How does a binder grip a surface where greasy and aromatic side chains lie beside charged groups and the bare backbone of a strand? Covering the nonpolar groups is favorable, but each polar group that loses its water needs a new partner. That is the problem posed by this target, an OmpR/PhoB-type domain-containing protein from Ktedonobacterales.

The target sequence is: MIVSYEDVAQSRPQKHSVSVIGIRWNAKRRTIVIGDRTVTLTPTEYHLLCSLQYGVPITYTDLVRTVYNCALDEKVRIMLDKHIDRIRGKIRGSGIYVYCVLTYGYLLFDELLPEEEG

The binder is a nanobody, starting as: QVQLVESGGGLVQPGGSLRLSCAASGSSSDKILHGWYRQAPGKQRELVAHIPSRDRKAYADSVKGRFTISRDNAKNTVYLQMNSLKPEDTAVYYCNEFSPDGESFSGEKQQLRLSWGQGTQVTVSS

Co-folded model of the target and the binder:
């Protein structure tokens, strides 16, 4: 499946695109379904996760502008990281991960790292 | 540490083709992701193609159907096949790599490093 990176990078709606990460989205209830697991998100968490839904790395600047409607600074970056941490807690164990791309942004994806025991 | 070297750029007429290569050294993980970005004069660097796995590829709308990203793991090289080139494709093309940062499988703070190549110029002109 091929998605529009320009729309994803600016968090524009994708009318004909579908998620490539195996997440089912319910905007009205602000829930997602991964396998047989349903996760309820706050409005901010849902918006933030939607910005990442196409499996494309999105910069900190673009995420902050899209979700918080402001410029990136130290305080806003800490707020973004806290929201990401909450999302990570809600999806832990699902096989879907939010990766931090150092000095760049965040990436939502399913199989970047080994899941198995060490 | 990862070092990325792009090659294959040049001058080509509209409608022509080029194949860019990005040779990676110092990488050994099969969980390494690659992408191609481009930057035209006076514009921001933009994503062209991303290959998180062999079966998943993503492209900018402006290049869909014309460009193909691929990876040869034996040669540790990523390619961008560019067909039906247009003057609008003129830019410096950069490859990059997203790689695990040590203990990235911990699950608490999954981290990737981003490395860039130095770029290769593509000029499409009649």
């Amino acid at each position: 499946m091929i998605v529009s990176y320009e729309d994803v990078a600016q968090s524009r709606p994708q009318k004909h695109s579908v998620s490539v990460i195996g997440i089912r989205w319910n905007a009205k209830r602000r829930t997602i379904v991964i396998g047989d697991r349903t996760v309820t998100l706050t409005p901010t968490e849902y918006h933030l996760l939607c910005s990442l839904q196409y499996g494309v790395p999105i910069t900190y600047t673009d995420l902050v502008r899209t979700v918080y409607n402001c410029a990136l600074d130290e305080k806003v970056r800490i707020m973004l990281d806290k929201h990401i941490d909450r999302i990570r807690g809600k999806i832990r164990g699902s096989g879907i991960y939010v990766y931090c791309v150092l000095t760049y942004g965040y990436l939502l994806f399913d199989e970047l790292l080994p899941e198995e025991e060490g | 540490q990862v070092q990325l070297v792009e090659s294959g750029g040049g001058l080509v007429q509209p409608g022509g083709s080029l194949r860019l290569s990005c040779a990676a050294s110092g990488s050994s993980s099969d969980k390494i992701l690659h992408g191609w970005y481009r930057q035209a004069p006076g514009k921001q660097r933009e994503l062209v193609a991303h290959i998180p796995s062999r079966d998943r590829k993503a492209y900018a709308d402006s290049v869909k159907g014309r460009f193909t990203i691929s990876r040869d793991n034996a040669k540790n090289t990523v390619y961008l096949q560019m067909n039906s080139l247009k003057p609008e494709d003129t830019a410096v093309y950069y490859c990059n790599e997203f790689s695990p940062d040590g203990e990235s499988f911990s699950g608490e703070k999954q981290q990737l490093r981003l490395s860039w190549g130095q770029g290769t110029q593509v000029t499409v002109s009649s």

Both chains are numbered sequentially, without an antibody numbering scheme. All structures and binding outcomes here are predictions, with no measurements behind them.

In the starting model, the binder's CDR3 loop runs along a target strand, making backbone hydrogen bonds to target Cys100 and Leu102. Both chains have a Leu112, so keep the two apart. Each variant is made from, and compared with, the best design so far, called the parent sequence.

The first variant is Phe98Tyr/Leu114Gln. Both positions lie in CDR3, where Phe98 rests on target Pro57 and Val101, and Leu114 on target Val101 and Tyr104. Predicted target engagement is comparable to that of the parent sequence, which stays. Tyr98 keeps the ring's contacts, while Gln114 loses Tyr104. The binder shifts and picks up contacts elsewhere, including a salt bridge from its Arg54 to target Glu111, which may offset the loss.

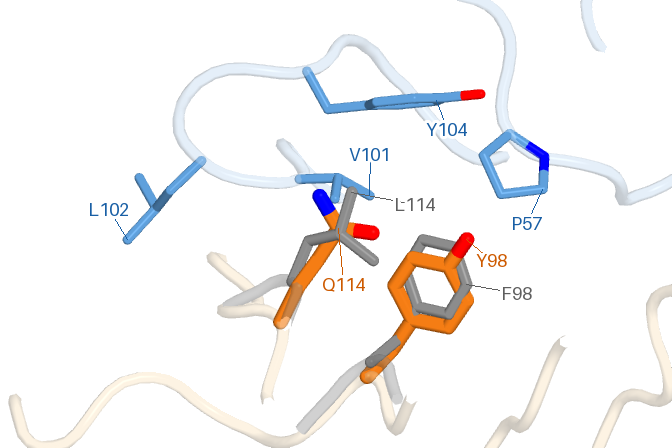
Phe98Tyr/Leu114Gln beside target Pro57, Val101, Leu102 and Tyr104, with old side chains gray, new ones orange and target residues blue. These views use one predicted model apiece and draw its polar contacts as dashes; the text goes by what most predictions agree on, which may be fewer bonds.

Leu33Val/Phe98Glu shortens a CDR1 residue that touches target Leu112 and swaps the ring on target Pro57 and Val101 for an acid. With these in place, modelled binding is weaker. In a shifted pose, Val33 meets target Tyr99 and Phe109, Glu98 retains only Val101, and binder Gln110 leaves target Tyr97 and Tyr99. A carboxylate against nonpolar side chains is a likely cost.

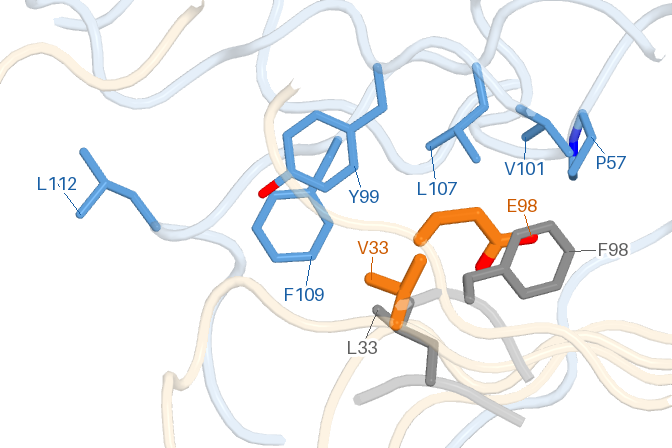
Leu33Val/Phe98Glu among target Pro57, Tyr99, Val101, Phe109 and Leu112.

Leu33Val/Ala58Gly/Phe98His alters the same two positions and also Ala58 in CDR2, which lies against target Tyr5. This mutant looks like a large step backward in the predictions. It cannot be placed reliably on the target, so no contacts explain the loss. Histidine's greater polarity or glycine's flexibility could contribute.

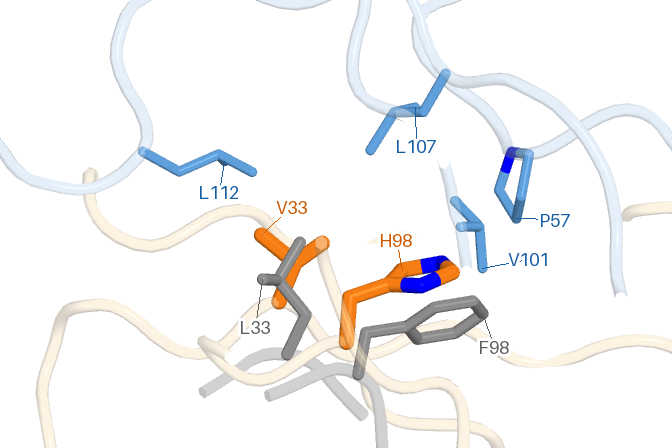
Leu33Val and Phe98His with target Pro57, Val101, Leu107 and Leu112.

Consider Ala58Val/Phe98Gln/Arg113Leu, which changes the alanine on target Tyr5, the ring on target Pro57 and Val101, and a CDR3 arginine that grazes target Leu102. Computed affinity is lowered, and no dependable pose emerges. Trading a ring for an amide plausibly sacrifices packing, although the three effects cannot be separated.

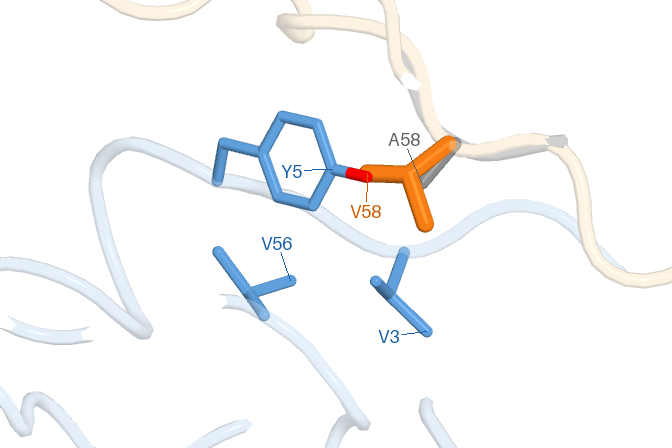
Ala58Val, laid onto the parent's pose, near target Val3, Tyr5 and Val56.

Phe98Tyr/Arg113Leu adds a hydroxyl to that same ring and again replaces the arginine beside target Leu102. The variant's predicted affinity is maintained, and the parent sequence is kept. Tyr98 now touches target Pro57 and Leu107, and binder Leu113 settles against Leu102, while a shift takes binder Ala58 off target Tyr5. Tyrosine seems an acceptable stand-in, probably because it preserves the ring's shape.

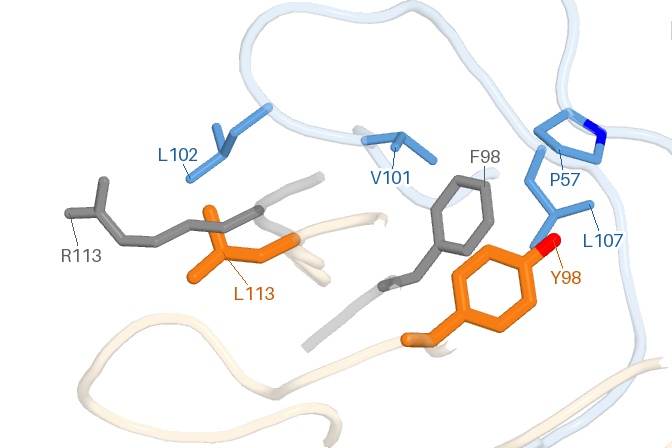
Phe98Tyr/Arg113Leu with target Pro57, Val101, Leu102 and Leu107.

Leu33Asp/Tyr59Asn/Phe105Val replaces the leucine on target Leu112 and two loosely engaged rings: CDR2 Tyr59, near target Ile2, Val3 and Tyr5, and CDR3 Phe105, near target Leu113. Introducing these mutations decreases the expected affinity. The pose is uncertain, but placing a charge against a target leucine is a reasonable suspect.

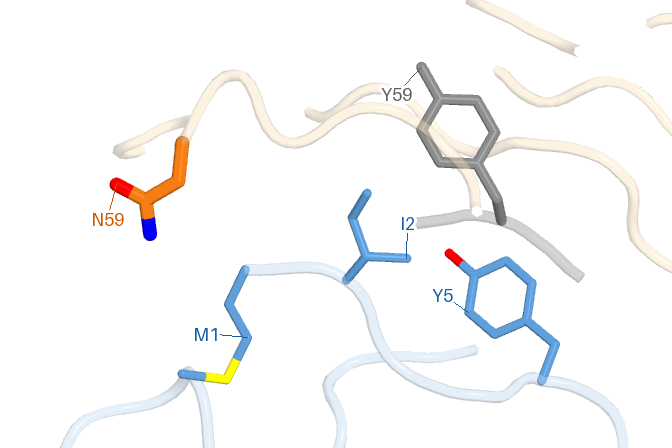
Tyr59Asn, superimposed on the parent's pose, beside target Met1, Ile2 and Tyr5.

Ala58Val/Arg113Tyr puts a branched side chain where alanine meets target Tyr5, and a ring where arginine brushes target Leu102. Predicted target engagement is reduced, with no trustworthy pose to inspect. Both variants carrying Val58 lose ground, which hints that branching close to the backbone is awkward there.

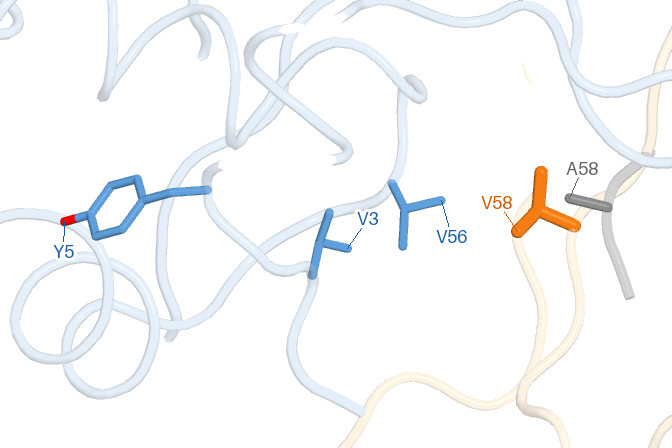
Ala58Val with target Val3, Tyr5 and Val56.

Ser104Ile/Lys109Asp changes CDR3, where Ser104 sits against target Leu113 and Lys109 just reaches target Arg88. With this pair in place, modelled binding is far weaker, and the binder's placement is unresolved. An acid near an arginine might seem attractive, so the parent's contacts do not explain this result.

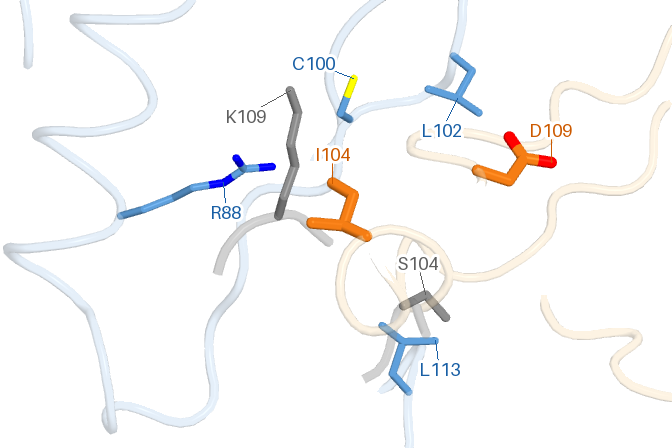
Ser104Ile/Lys109Asp, laid onto the parent's pose, with target Arg88, Cys100, Leu102 and Leu113.

Leu33Asp/Tyr59Phe/Phe105Tyr again replaces the leucine on target Leu112, while the binder rings near the target's N-terminus and its Leu113 stay aromatic. By prediction, this mutant looks like a step backward, and it finds no convincing pose. Since the ring changes are conservative, suspicion falls further on Asp33, which would be costly to strip of water.

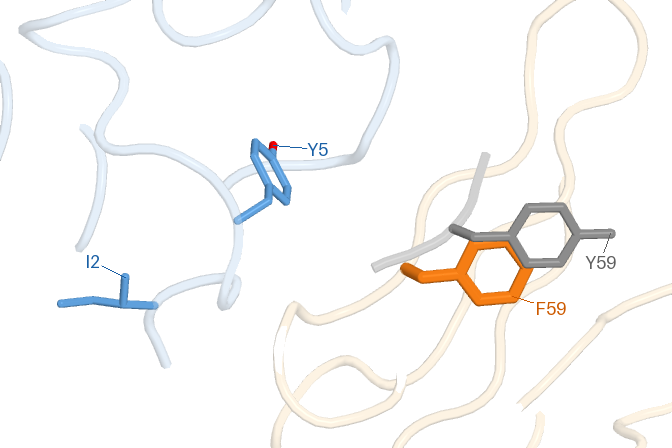
Tyr59Phe beside target Ile2 and Tyr5.

Consider Gln111Arg/Arg113Tyr in CDR3, where Gln111 leans on target Leu102 and Arg113 only skims it. Computed affinity is raised, and this variant becomes the parent sequence. The pose adjusts, with both Arg111 and Tyr113 against Leu102. Arginine's long carbon chain and tyrosine's ring probably cover this leucine more fully, though neither mutation can take the credit alone.

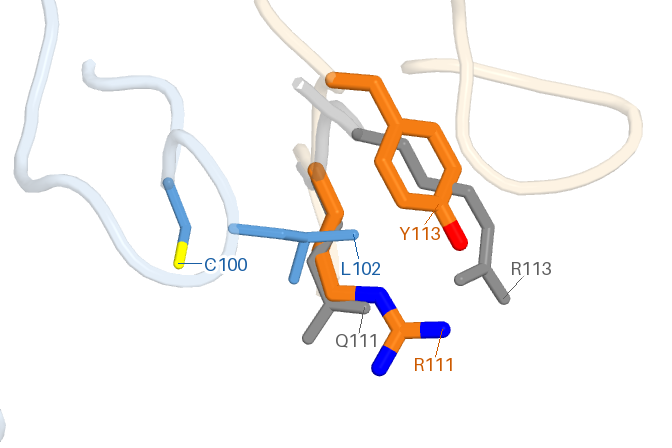
Gln111Arg/Arg113Tyr with target Cys100 and Leu102.

Leu33Val/Ala58Lys/Tyr59Phe starts from this new parent, in which binder Leu33 contacts target Leu112, Ala58 has no consistent partner and Tyr59 grazes target Val20. The variant's predicted affinity increases, and all three mutations are carried forward. Val33 and Phe59 keep their predecessors' contacts, while Lys58 lies along target Phe109 and forms a salt bridge with target Asp110. A shift also brings binder Phe98 onto target Leu112. Lysine, with its nonpolar stem and charged tip, offers a plausible explanation, but it is not tested alone.

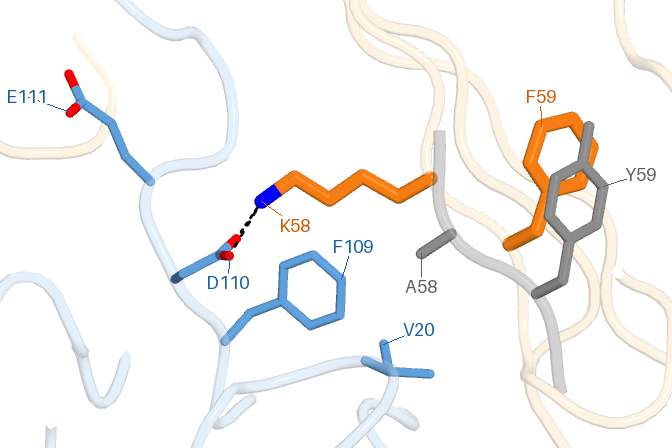
Ala58Lys and Tyr59Phe near target Val20, Phe109, Asp110 and Glu111.

Pro52Ser/Leu112Val changes a CDR2 proline at the fringe of target Leu112 and Leu113, and the CDR3 leucine that covers target Tyr99 and Val101 while its backbone pairs with target Cys100 and Leu102. Introducing them leaves the expected affinity about the same, and neither is kept. Val112 preserves those contacts, Ser52 stays peripheral, and binder Arg56 gains a salt bridge to target Asp110. Valine is nonpolar and suits strands, which may explain the tolerance.

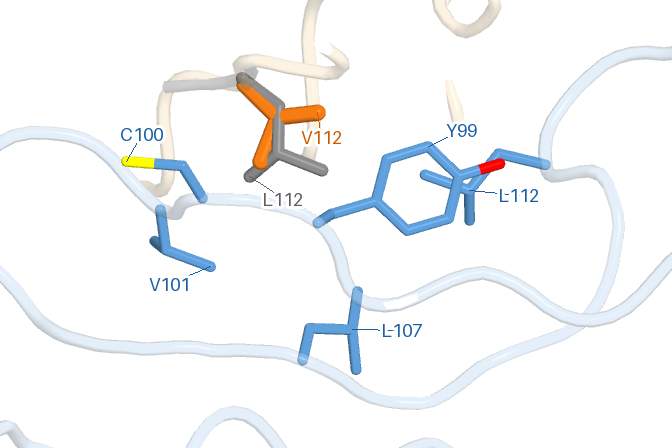
Binder Leu112Val with target Tyr99, Cys100, Val101 and Leu107.

In Lys31Thr/Gln110Leu/Arg111Leu, the outgoing CDR1 lysine touches target Leu113, the glutamine lies on target Tyr97 and Tyr99 with a backbone bond to Cys100, and the arginine covers target Cys100 and Leu102. Predicted target engagement is greatly reduced. Thr31 loses steady contact, Leu110 moves to Cys100 and Leu102, and Leu111 makes the packing and backbone bonds that binder Leu112 makes in the parent. The strand appears to slip by one residue, which may be why binder Lys58, Phe98 and Asp101 also lose contacts.

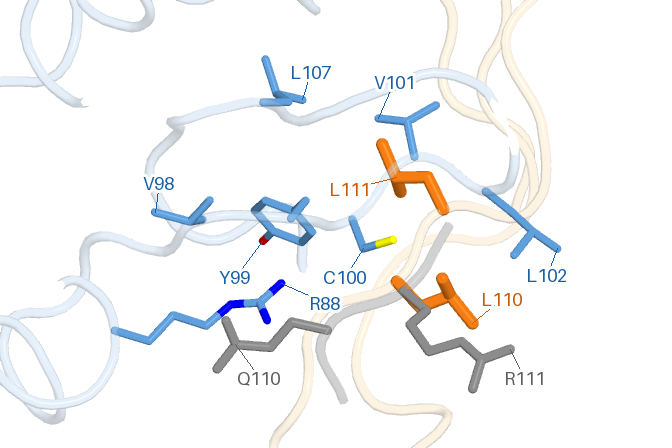
Gln110Leu and Arg111Leu along target Val98, Tyr99, Cys100, Val101 and Leu102.

Phe98Trp/Phe105Ile alters two CDR3 rings, the first now on target Pro57, Leu107 and Leu112, the second on target Tyr99, Leu112 and Leu113. With both in place, modelled binding is weaker. Trp98 keeps its partners and adds target Val101, but Ile105 merely brushes target Glu116. In the shifted pose, binder Lys58 leaves target Phe109 and binder Gln110 leaves target Tyr97. The missing ring at 105, the bulk at 98, or both could be responsible.

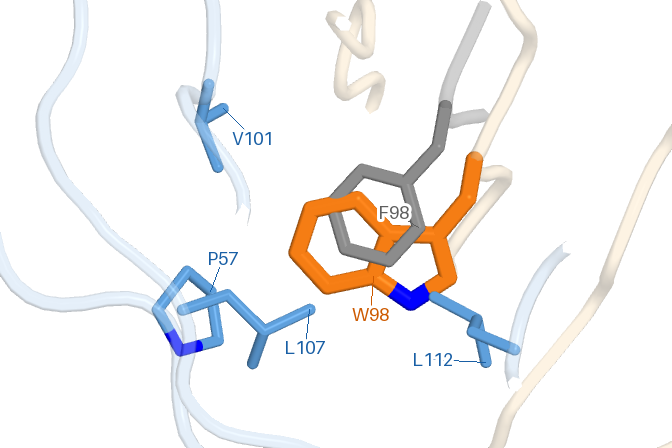
Phe98Trp among target Pro57, Val101, Leu107 and Leu112.

Phe98Thr/Lys109Glu replaces the ring on target Pro57, Leu107 and Leu112, and the lysine at the edge of target Arg88. This mutant looks like a large step backward in predicted binding. The binder adopts a different pose, with Thr98 on target Tyr99. Threonine is probably too small to fill the ring's place, though the other variant with an acid at 109 also falls sharply.

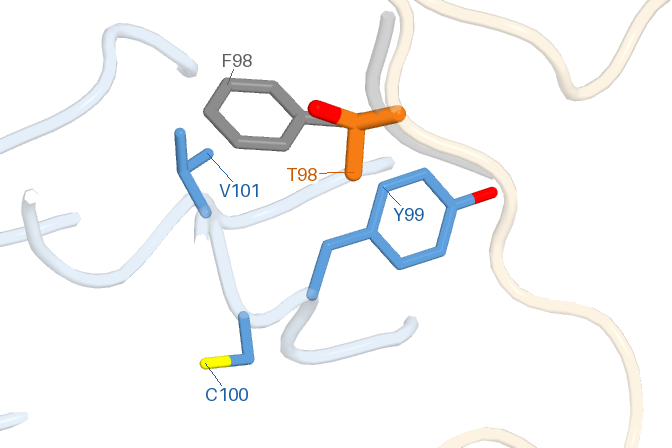
Phe98Thr, with the parent binder laid onto the new pose, beside target Tyr99, Cys100 and Val101.

The best design overall carries Leu33Val/Ala58Lys/Tyr59Phe/Gln111Arg/Arg113Tyr. It is predicted to bind far better than the starting nanobody, and its interface is modelled with moderate confidence.

Its sequence is: QVQLVESGGGLVQPGGSLRLSCAASGSSSDKIVHGWYRQAPGKQRELVAHIPSRDRKKFADSVKGRFTISRDNAKNTVYLQMNSLKPEDTAVYYCNEFSPDGESFSGEKQRLYLSWGQGTQVTVSS

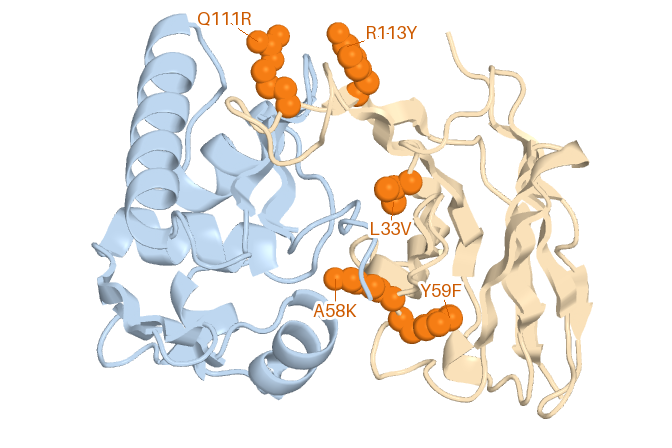
The whole final complex, with the target pale blue, the binder pale orange and the side chains that differ from the start as orange spheres.

Against this target, the predictions favor a CDR3 strand paired in register with target Cys100 and Leu102. Binder Gln110 covers target Tyr97 and Tyr99, leucine or valine at binder 112 covers target Tyr99 and Val101, and binder Arg111 and Tyr113 flank target Leu102.

Around that strand they favor nonpolar packing: phenylalanine at binder 98 (or tyrosine, in the starting background), probably a ring at 105, and leucine or valine at 33. Lysine at binder 58 suits target Phe109 and Asp110. The framework also contributes in the model, with binder Tyr37 and Trp116 on target Pro57 and binder Leu47 on target Val20 and Phe109, although no variant tests these.

The predictions disfavor variants with aspartate at binder 33, valine at 58, small or strongly polar residues at 98, acids at 109, or leucines at both 110 and 111. Each appears only alongside other mutations, so these warnings remain inferences.